User: What is the starting design, and how does it sit on its target?

Expert: It is an antibody Fv against a secreted protein, or possibly one domain of it.

Target: MKTHLAAAVGSAALTAGALLGAPAAGAQTAAYPTTPFDVTYGASYVRGTLTWYNRSVGVDATLRAVGCRRAWFGAYGASGNQLGAVSTSPKCDTTYKFKVPIPADAPGGAAYVIVCLDDGNANPLKCGRYNRP

Starting design: VH: EVQLQESGPSLVKPSQTLSLTCSVTGDSVTSRNWNWIRKFPGNKLEYMGYISYSGDTSYNPSLESRISITRDTSKNQYYLQLNSVTTEDTATYFCARIGYYTPSAYWGQGTTLTVSS VL: QAVVTQESALTTSPGETVTLTCRSSTGAVTEDHFTNWVQEKPDHLFTGLIGGFGKRIPGVPARFSGSLIGDKAALTITGAQTEDEAIYFCALLYETLLVFGGGTKLTVL

Here is the predicted structure of the unmutated complex.
């Protein structure tokens, strides 16, 4: 599972602050944008934060499984082409915290992400769509 | 190539049990969810239920008191059993594998079953 | 139980663009419904066309596309061909239950 420090995504995006004038010492690197998500089906849910990197989408989330559930994530380009997908294994009657990247290796990265909460047999129960801000 | 083939009787009397077999080649019954679907006269399709890769089942609530889906992994087959049939169960029965996240759909050729006294 | 509604029949001509629709009695069709489109030709030959998120099943001709338009799911055939004459069913997923529409007979003249 990949761990990300949202406040200090140290991209070689390279501090724009190096380009600023008089108080260059105060320049700061902008954090990557984030989007909260919540997909709920009865007492089960997957909730967390998407972080929109240039070539991936970071997921930092909690899966609450009442019964057997899994979380599924798909990243898409602006034309609706799937760039990548990732899922948890099924979890049963538990709360599971996780961090995973969704691959999105295309120019401009993911335009949107679909998050689904599945049953224990990989059938979708509930989904949500989340656009890159 | 994934192929599905239905087999079973073409005629069953009311109140009897319908039993159909789906033979799968090119894939394993333990690798996917496997479905039963029927088409009534007049172009109405009804999803009946599935058996999962792990052997769990899910059924259309309208059929739940009468339906059973099972499998035999050694024969790579799965089965439909429908109890207490009536003439309203006359239909063409299909087995199918339907993928949601990686789109795929494989349908058998169907087998027509008539319920008549 | 939800009711899924399709046009009963549509007529088009070779080379034309035609769009078939799929409506849910429960409200707008969304990605949750995992709209599937299947084509039926004689005798009971079912061919999957579109799977979830409007994605074409591998091997299906590029003239077929799936989308959500307004509150409905749609199958668009861009440049219809005579072999596209068939009955087209949509199916919507409600939790673990697929519900089929009544089918649209497409005539290509």
């Amino acid at each position: 599972m990949k761990t990300h420090l949202a406040a200090a995504v140290g991209s070689a995006a390279l501090t724009a602050g190096a380009l600023l004038g008089a108080p260059a010492a105060g320049a700061q690197t902008a954090a990557y944008p984030t989007t909260p998500f919540d997909v709920t089906y009865g007492a089960s849910y997957v909730r967390g934060t998407l972080t929109w990197y240039n070539r991936s989408v970071g997921v930092d989330a909690t899966l609450r499984a009442v019964g057997c559930r899994r979380a599924w994530f798909g990243a898409y380009g602006a034309s609706g082409n799937q760039l990548g997908a990732v899922s948890t294994s099924p979890k049963c009657d538990t709360t599971y915290k996780f961090k995973v990247p969704i691959p999105a290796d295309a120019p401009g990265g993911a335009a949107y992400v679909i998050v689904c909460l599945d049953d224990g047999n990989a059938n979708p129960l509930k989904c949500g769509r989340y656009n890159r801000p | 190539e994934v192929q599905l083939q239905e087999s079973g009787p073409s005629l069953v009397k009311p109140s009897q049990t319908l039993s159909l077999t789906c033979s799968v080649t090119g894939d394993s019954v333990t690798s996917r969810n496997w479905n039963w679907i029927r088409k009534f006269p007049g172009n109405k399709l009804e999803y009946m239920g599935y058996i999962s890769y792990s052997g769990d089942t899910s059924y259309n609530p309208s059929l739940e008191s009468r339906i059973s889906i099972t499998r035999d992994t050694s024969k790579n087959q799965y089965y439909l059993q429908l109890n207490s049939v009536t003439t309203e169960d006359t239909a063409t029965y299909f087995c199918a594998r339907i993928g949601y996240y990686t789109p795929s759909a494989y349908w058998g050729q169907g087998t027509t079953l008539t319920v008549s006294s | 139980q939800a009711v899924v509604t399709q046009e009963s029949a549509l007529t088009t001509s070779p080379g034309e663009t035609v769009t078939l629709t799929c409506r849910s009695s429960t409200g707008a069709v969304t990605e949750d419904h995992f709209t599937n489109w299947v084509q039926e030709k004689p005798d009971h030959l079912f061919t999957g066309l579109i799977g979830g998120f409007g994605k074409r099943i591998p091997g299906v001709p590029a003239r077929f596309s799936g989308s959500l338009i307004g509150d409905k799911a749609a199958l668009t055939i861009t440049g219809a061909q005579t072999e596209d004459e068939a009955i087209y069913f949509c199916a919507l997923l409600y939790e673990t239950l697929l519900v089929f529409g009544g089918g649209t007979k497409l005539t290509v003249l």

Numbering runs sequentially along each chain. All structures and outcomes here come from computed predictions, with nothing measured experimentally.

In CDR-H3, heavy Tyr101 lies against target Trp72, Cys116, Asp118 and Pro124, hydrogen bonding to Asp118. Heavy Asn33, Tyr50 and Tyr53 hydrogen bond to the target loop spanning Gly120 to Asn123. The light chain covers neighbouring strands and reaches target Tyr41.

User: How does a candidate with heavy p.Asn33Val and light p.Lys55Asn fare?

Expert: It scores far below the starting design, which remains the current lead. Valine cannot reproduce heavy Asn33's hydrogen bond to target Asn123, and asparagine may be too short to reach target Tyr76 as light Lys55 does. No reliable pose emerges, so either swap could be responsible.

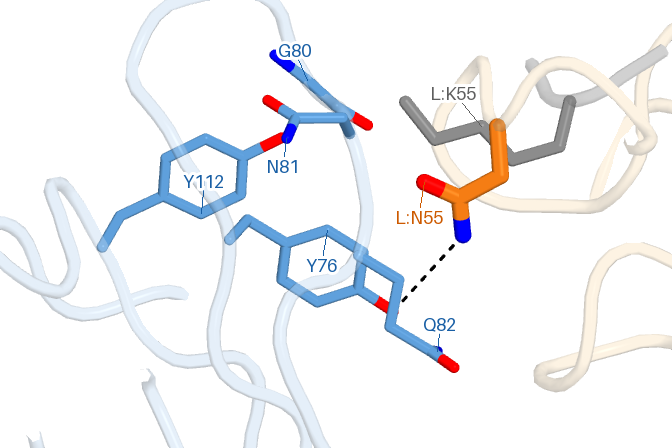
Light p.Lys55Asn near target Tyr76 and Gly80, with the old side chain gray, the new orange and target residues blue. Throughout, dashed lines are the polar contacts of just the one model drawn; the text goes by what most predictions agree on, which may be fewer bonds.

User: What about heavy p.Tyr101Phe with light p.Leu93Gln?

Expert: This pair scores far below the current lead, and its placement is uncertain. Phenylalanine lacks the hydroxyl that presumably bonds to target Asp118, while glutamine puts a polar group where CDR-L3 meets the nonpolar ring of target Pro124.

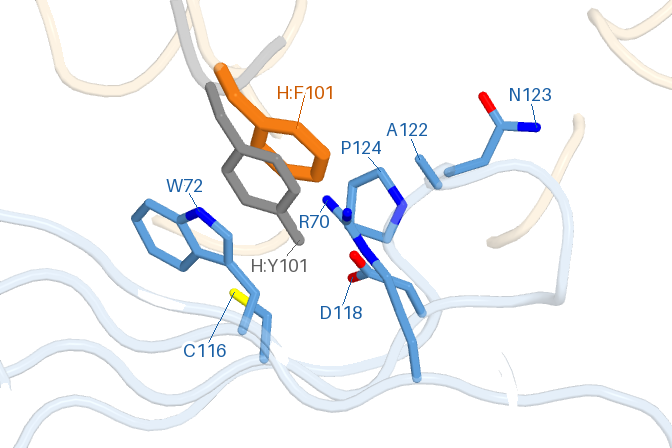
Heavy p.Tyr101Phe, overlaid on the earlier pose, near target Trp72 and Asp118.

User: And heavy p.Tyr53His with heavy p.Tyr101Ile?

Expert: The candidate scores far below the current lead. Heavy Tyr53, in CDR-H2, bonds to the backbone of target Gly120 and rests on Asn121. Histidine has less reach, and isoleucine at heavy 101 offers neither ring nor hydroxyl, but the model is too unsure to show what fails.

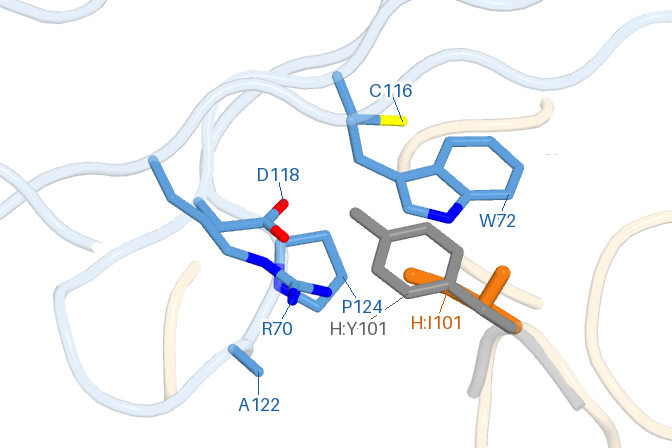
Heavy p.Tyr101Ile, overlaid on the earlier pose, near target Trp72 and Pro124.

User: What comes of heavy p.Ser52Arg plus heavy p.Tyr100Met?

Expert: Together they score below the current lead, without a dependable pose. Heavy Ser52 only grazes target Asn121, so arginine may crowd that loop. Methionine removes the ring that heavy Tyr100 sets against target Pro124, and aromatic rings generally pair well with proline.

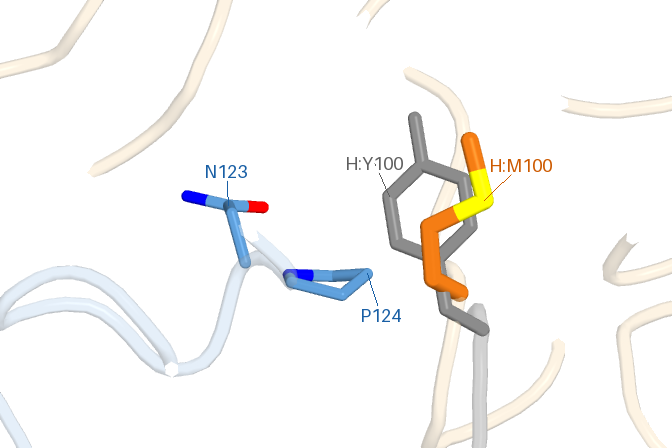
Heavy p.Tyr100Met beside target Asn123 and Pro124.

User: How about heavy p.Tyr101Ser with light p.Glu95His?

Expert: That scores far below the current lead. Serine is too small to span the target surface from Trp72 to Pro124, and histidine replaces a CDR-L3 carboxylate that bonds to target Tyr41. With the binding mode unresolved, both explanations are inferences.

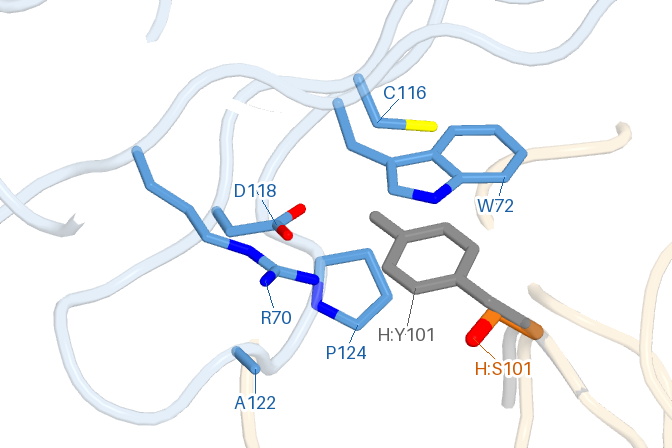
Heavy p.Tyr101Ser, overlaid on the earlier pose, near target Trp72 and Asp118.

User: And heavy p.Tyr101Val with light p.Glu95Tyr?

Expert: It scores about level with the current lead, which stays. The binder shifts: heavy Val101 loses target Asp118 but keeps Trp72, Cys116 and Pro124, adding His4 and Ile114. Light Tyr95 leaves target Tyr41 for Leu125, and heavy Thr102 gains a hydrogen bond to target Gln82. The new contacts may offset the losses, so tyrosine is not the only workable residue at heavy 101.

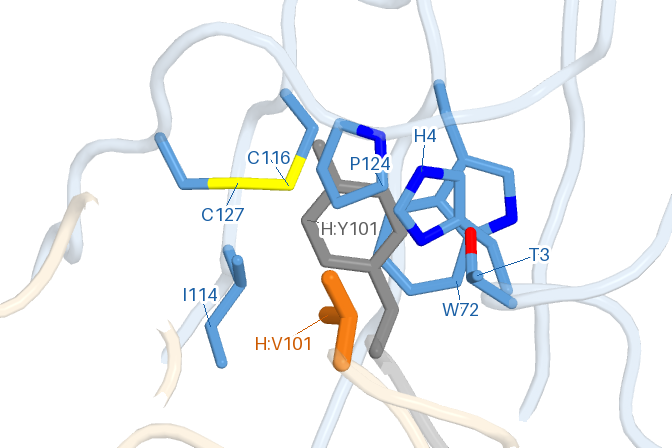
Heavy p.Tyr101Val near target Trp72 and Ile114, with the old binder overlaid on the new pose.

User: What do heavy p.Asn33Asp and heavy p.Tyr50Ala do?

Expert: They score below the current lead, with no trustworthy placement. Both original residues hydrogen bond to target Asn123. Aspartate cannot donate a hydrogen bond as asparagine can, and alanine has no polar group, so that loop plausibly loses support.

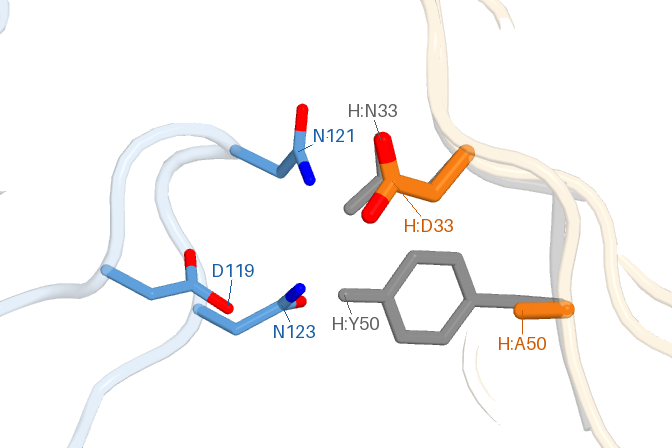
Heavy p.Asn33Asp and p.Tyr50Ala, overlaid on the earlier pose, near target Asn123.

User: What about light p.Asp32Ser with light p.Phe34Leu?

Expert: This candidate scores above the current lead and replaces it. In CDR-L1, Ser32 keeps the aspartate's contact with target Lys126 and adds a hydrogen bond to the Cys127 backbone. Leu34 retains target Pro124 but gives up Cys116 and Cys127, while light Phe53 gains Cys127. Smaller side chains may let the loop settle against this strand, though the swaps' contributions cannot be separated.

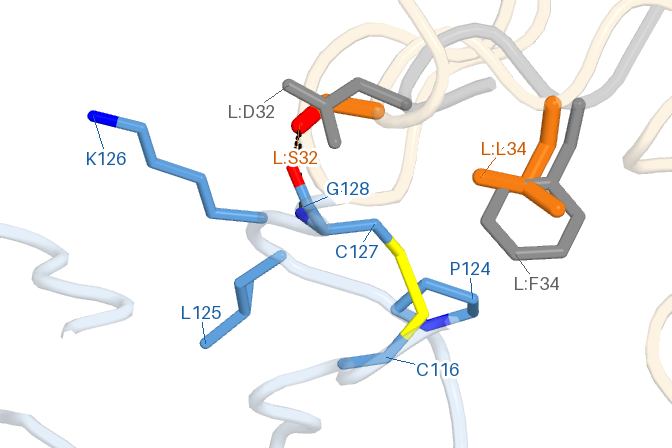
Light p.Asp32Ser and p.Phe34Leu beside target Pro124, Lys126 and Cys127.

User: How do heavy p.Tyr50Leu and light p.Ser32Tyr compare?

Expert: They score far below the current lead, and the pose is doubtful. Leucine cannot hydrogen bond to target Asn123, and tyrosine may be too bulky where serine approaches the target Cys127 backbone.

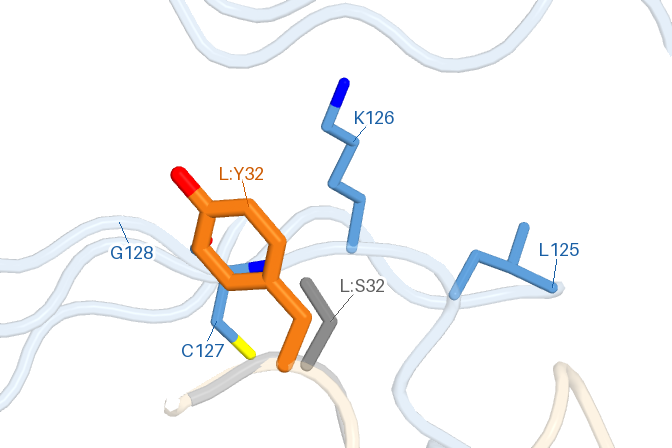
Light p.Ser32Tyr, overlaid on the earlier pose, near target Lys126 and Cys127.

User: And heavy p.Pro103Asp with light p.Val29Asp?

Expert: The pair scores below the current lead. Neither original residue makes steady target contact. Light Asp29 now forms a salt bridge with target Arg129, while heavy Asp103 stays unengaged. However, the binder moves, breaking the hydrogen bonds from heavy Tyr50 to target Asn123 and heavy Ser52 to target Asn121. Those losses may outweigh the new contacts.

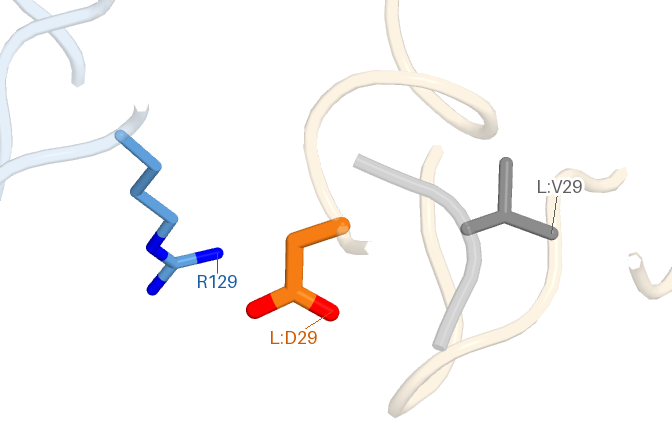
Light p.Val29Asp beside target Arg129, with the old binder overlaid on the new pose.

User: What happens with heavy p.Asn33Tyr and heavy p.Tyr101Thr?

Expert: The result scores far below the current lead, with no convincing pose. Heavy Asn33, in CDR-H1, bonds to both target Asn123 and the Asn121 backbone, a spacing tyrosine probably cannot match. Threonine also gives up heavy Tyr101's broad aromatic surface.

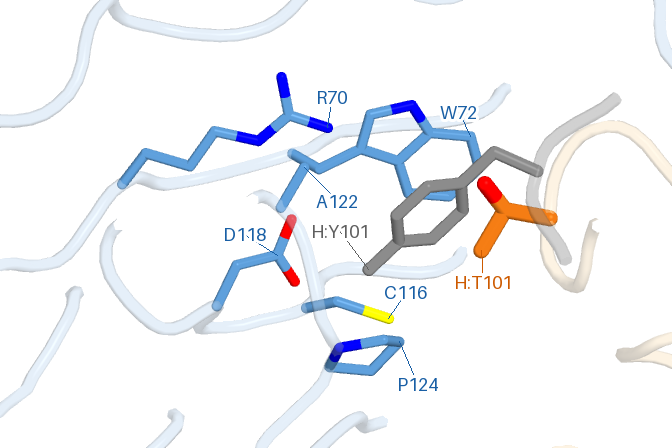
Heavy p.Tyr101Thr, overlaid on the earlier pose, near target Trp72 and Asp118.

User: How about light p.Glu31Ile with light p.Ser32Asp?

Expert: It scores below the current lead. Light Ile31 keeps the glutamate's contact with target Arg129 and adds Ile114. Light Asp32 loses target Lys126 and bonds to the backbone of Gly128 instead of Cys127. The pose shifts, and heavy Tyr50 and Ser52 lose their bonds to the target's asparagine loop, which may explain the drop.

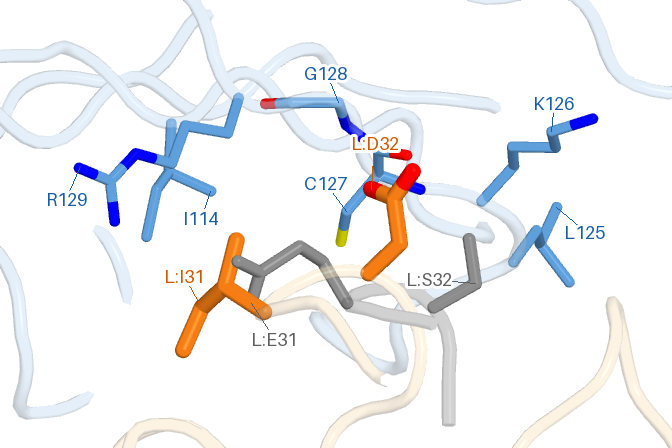
Light p.Glu31Ile and p.Ser32Asp near target Ile114, Cys127 and Gly128.

User: What about heavy p.Asp56Gly and light p.Phe53Leu?

Expert: These score far below the current lead, leaving the placement unclear. Heavy Asp56 only brushes target Asn121, whereas light Phe53, in CDR-L2, covers target Trp72, Ile114, Cys116 and Cys127. Leucine may fill that hydrophobic patch poorly, though glycine could also loosen CDR-H2.

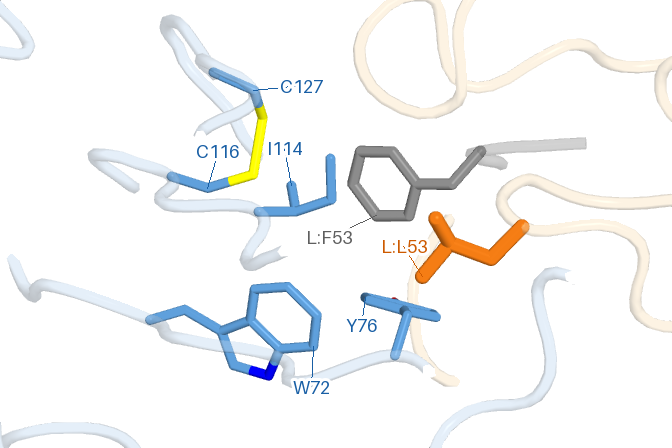
Light p.Phe53Leu near target Trp72, Ile114 and Cys116.

User: And heavy p.Asn33Leu with heavy p.Asp56Ser?

Expert: This candidate scores far below the current lead and has no reliable pose. Leucine resembles asparagine in size but cannot make its hydrogen bonds to target Asn121 and Asn123. That seems likelier to matter than the peripheral swap at heavy 56.

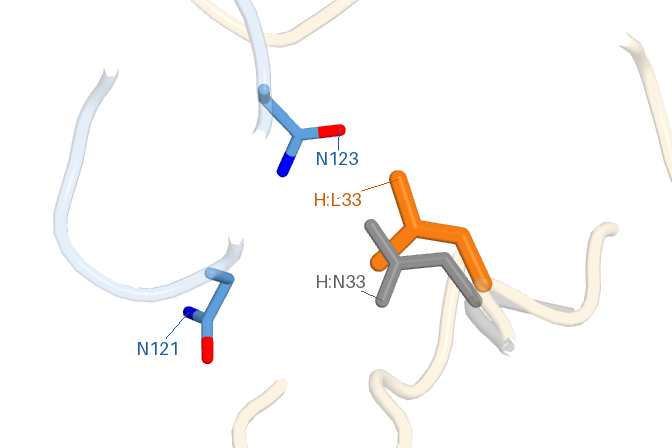
Heavy p.Asn33Leu, overlaid on the earlier pose, near target Asn121 and Asn123.

User: How do light p.Phe53Val and light p.Glu95Leu fare?

Expert: They score far below the current lead. Valine offers much less surface to the patch around target Trp72, and leucine cannot hydrogen bond to target Tyr41. The predicted arrangement is too uncertain to single out either.

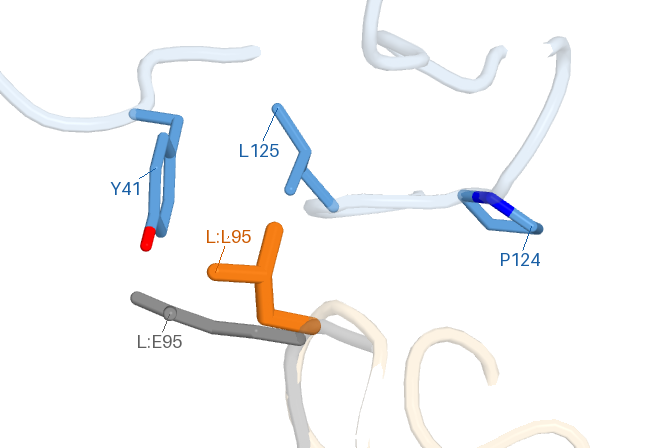
Light p.Glu95Leu, overlaid on the earlier pose, near target Tyr41 and Leu125.

User: What about light p.Glu95Asp with light p.Thr96Ser?

Expert: The pair scores above the current lead and takes its place. Light Asp95 keeps the hydrogen bond to target Tyr41, though not the packing. Light Ser96 rests against target Asn123, which threonine only skims. A more compact CDR-L3 may fit better, but other contacts disappear, including heavy Ser54's bond to target Asn121, so the contacts only partly explain the gain.

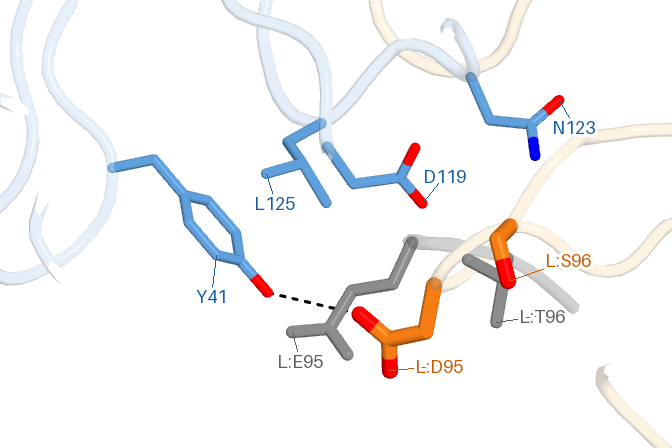
Light p.Glu95Asp and p.Thr96Ser beside target Tyr41 and Asn123.

User: And light p.Glu31Ile with light p.Lys55Gln?

Expert: This scores above the current lead and succeeds it. Light Glu31 is only loosely engaged, whereas isoleucine nestles against target Ile114 and Cys127, suiting their nonpolar character. Light Gln55 keeps lysine's contact with target Tyr76 and its bond to the Gly80 backbone, but loses the bond to Tyr112. Since Ile31 also appears in the lower-scoring candidate with Asp32, any benefit probably depends on context.

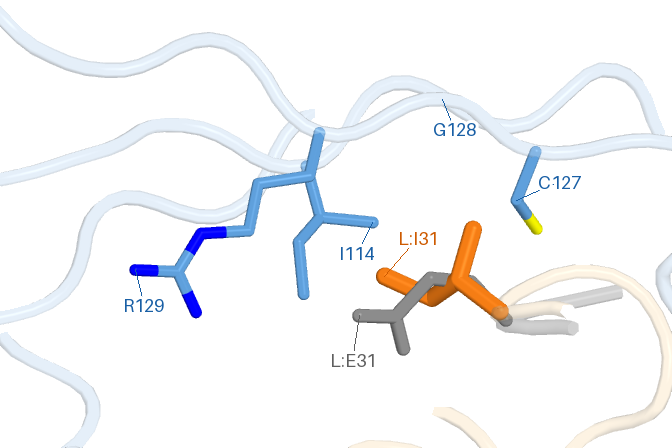
Light p.Glu31Ile beside target Ile114 and Cys127.

User: Which design is best overall?

Expert: That latest candidate, which scores far above the start and has a confidently predicted interface. It carries light p.Glu31Ile, p.Asp32Ser, p.Phe34Leu, p.Lys55Gln, p.Glu95Asp and p.Thr96Ser, with the heavy chain unchanged.

Final design: VH: EVQLQESGPSLVKPSQTLSLTCSVTGDSVTSRNWNWIRKFPGNKLEYMGYISYSGDTSYNPSLESRISITRDTSKNQYYLQLNSVTTEDTATYFCARIGYYTPSAYWGQGTTLTVSS VL: QAVVTQESALTTSPGETVTLTCRSSTGAVTISHLTNWVQEKPDHLFTGLIGGFGQRIPGVPARFSGSLIGDKAALTITGAQTEDEAIYFCALLYDSLLVFGGGTKLTVL

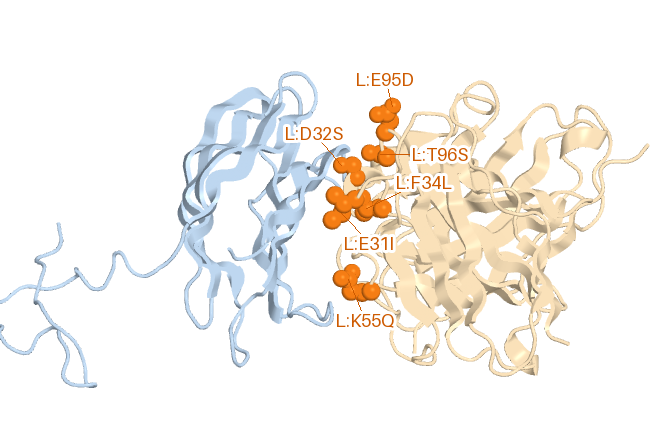
The final complex, with target pale blue, binder pale orange and side chains differing from the start as orange spheres.

User: What does this target want from a binder?

Expert: The predictions favor aromatic rings at heavy 101 and light 53 over the target patch around Trp72 and Cys116, with heavy Tyr101 also bonding to Asp118. Target Pro124 takes nonpolar packing from heavy Tyr100 and light Leu34 and Leu93. The target loop from Gly120 to Asn123 suits hydrogen-bonding partners: heavy Asn33, Tyr50, Ser52 and Tyr53.

Around that core, they favor a hydrophobic side chain at light 31, small hydroxyl-bearing ones at light 32 and 96, a long polar one at light 55, and a short carboxylate at light 95 facing target Tyr41.

Because every swap comes paired, these preferences are inferences. The predictions argue against shrinking the central aromatics without compensating contacts, adding bulk at light 32, and gaining an edge salt bridge at the expense of the hydrogen bonds to target Asn121 and Asn123.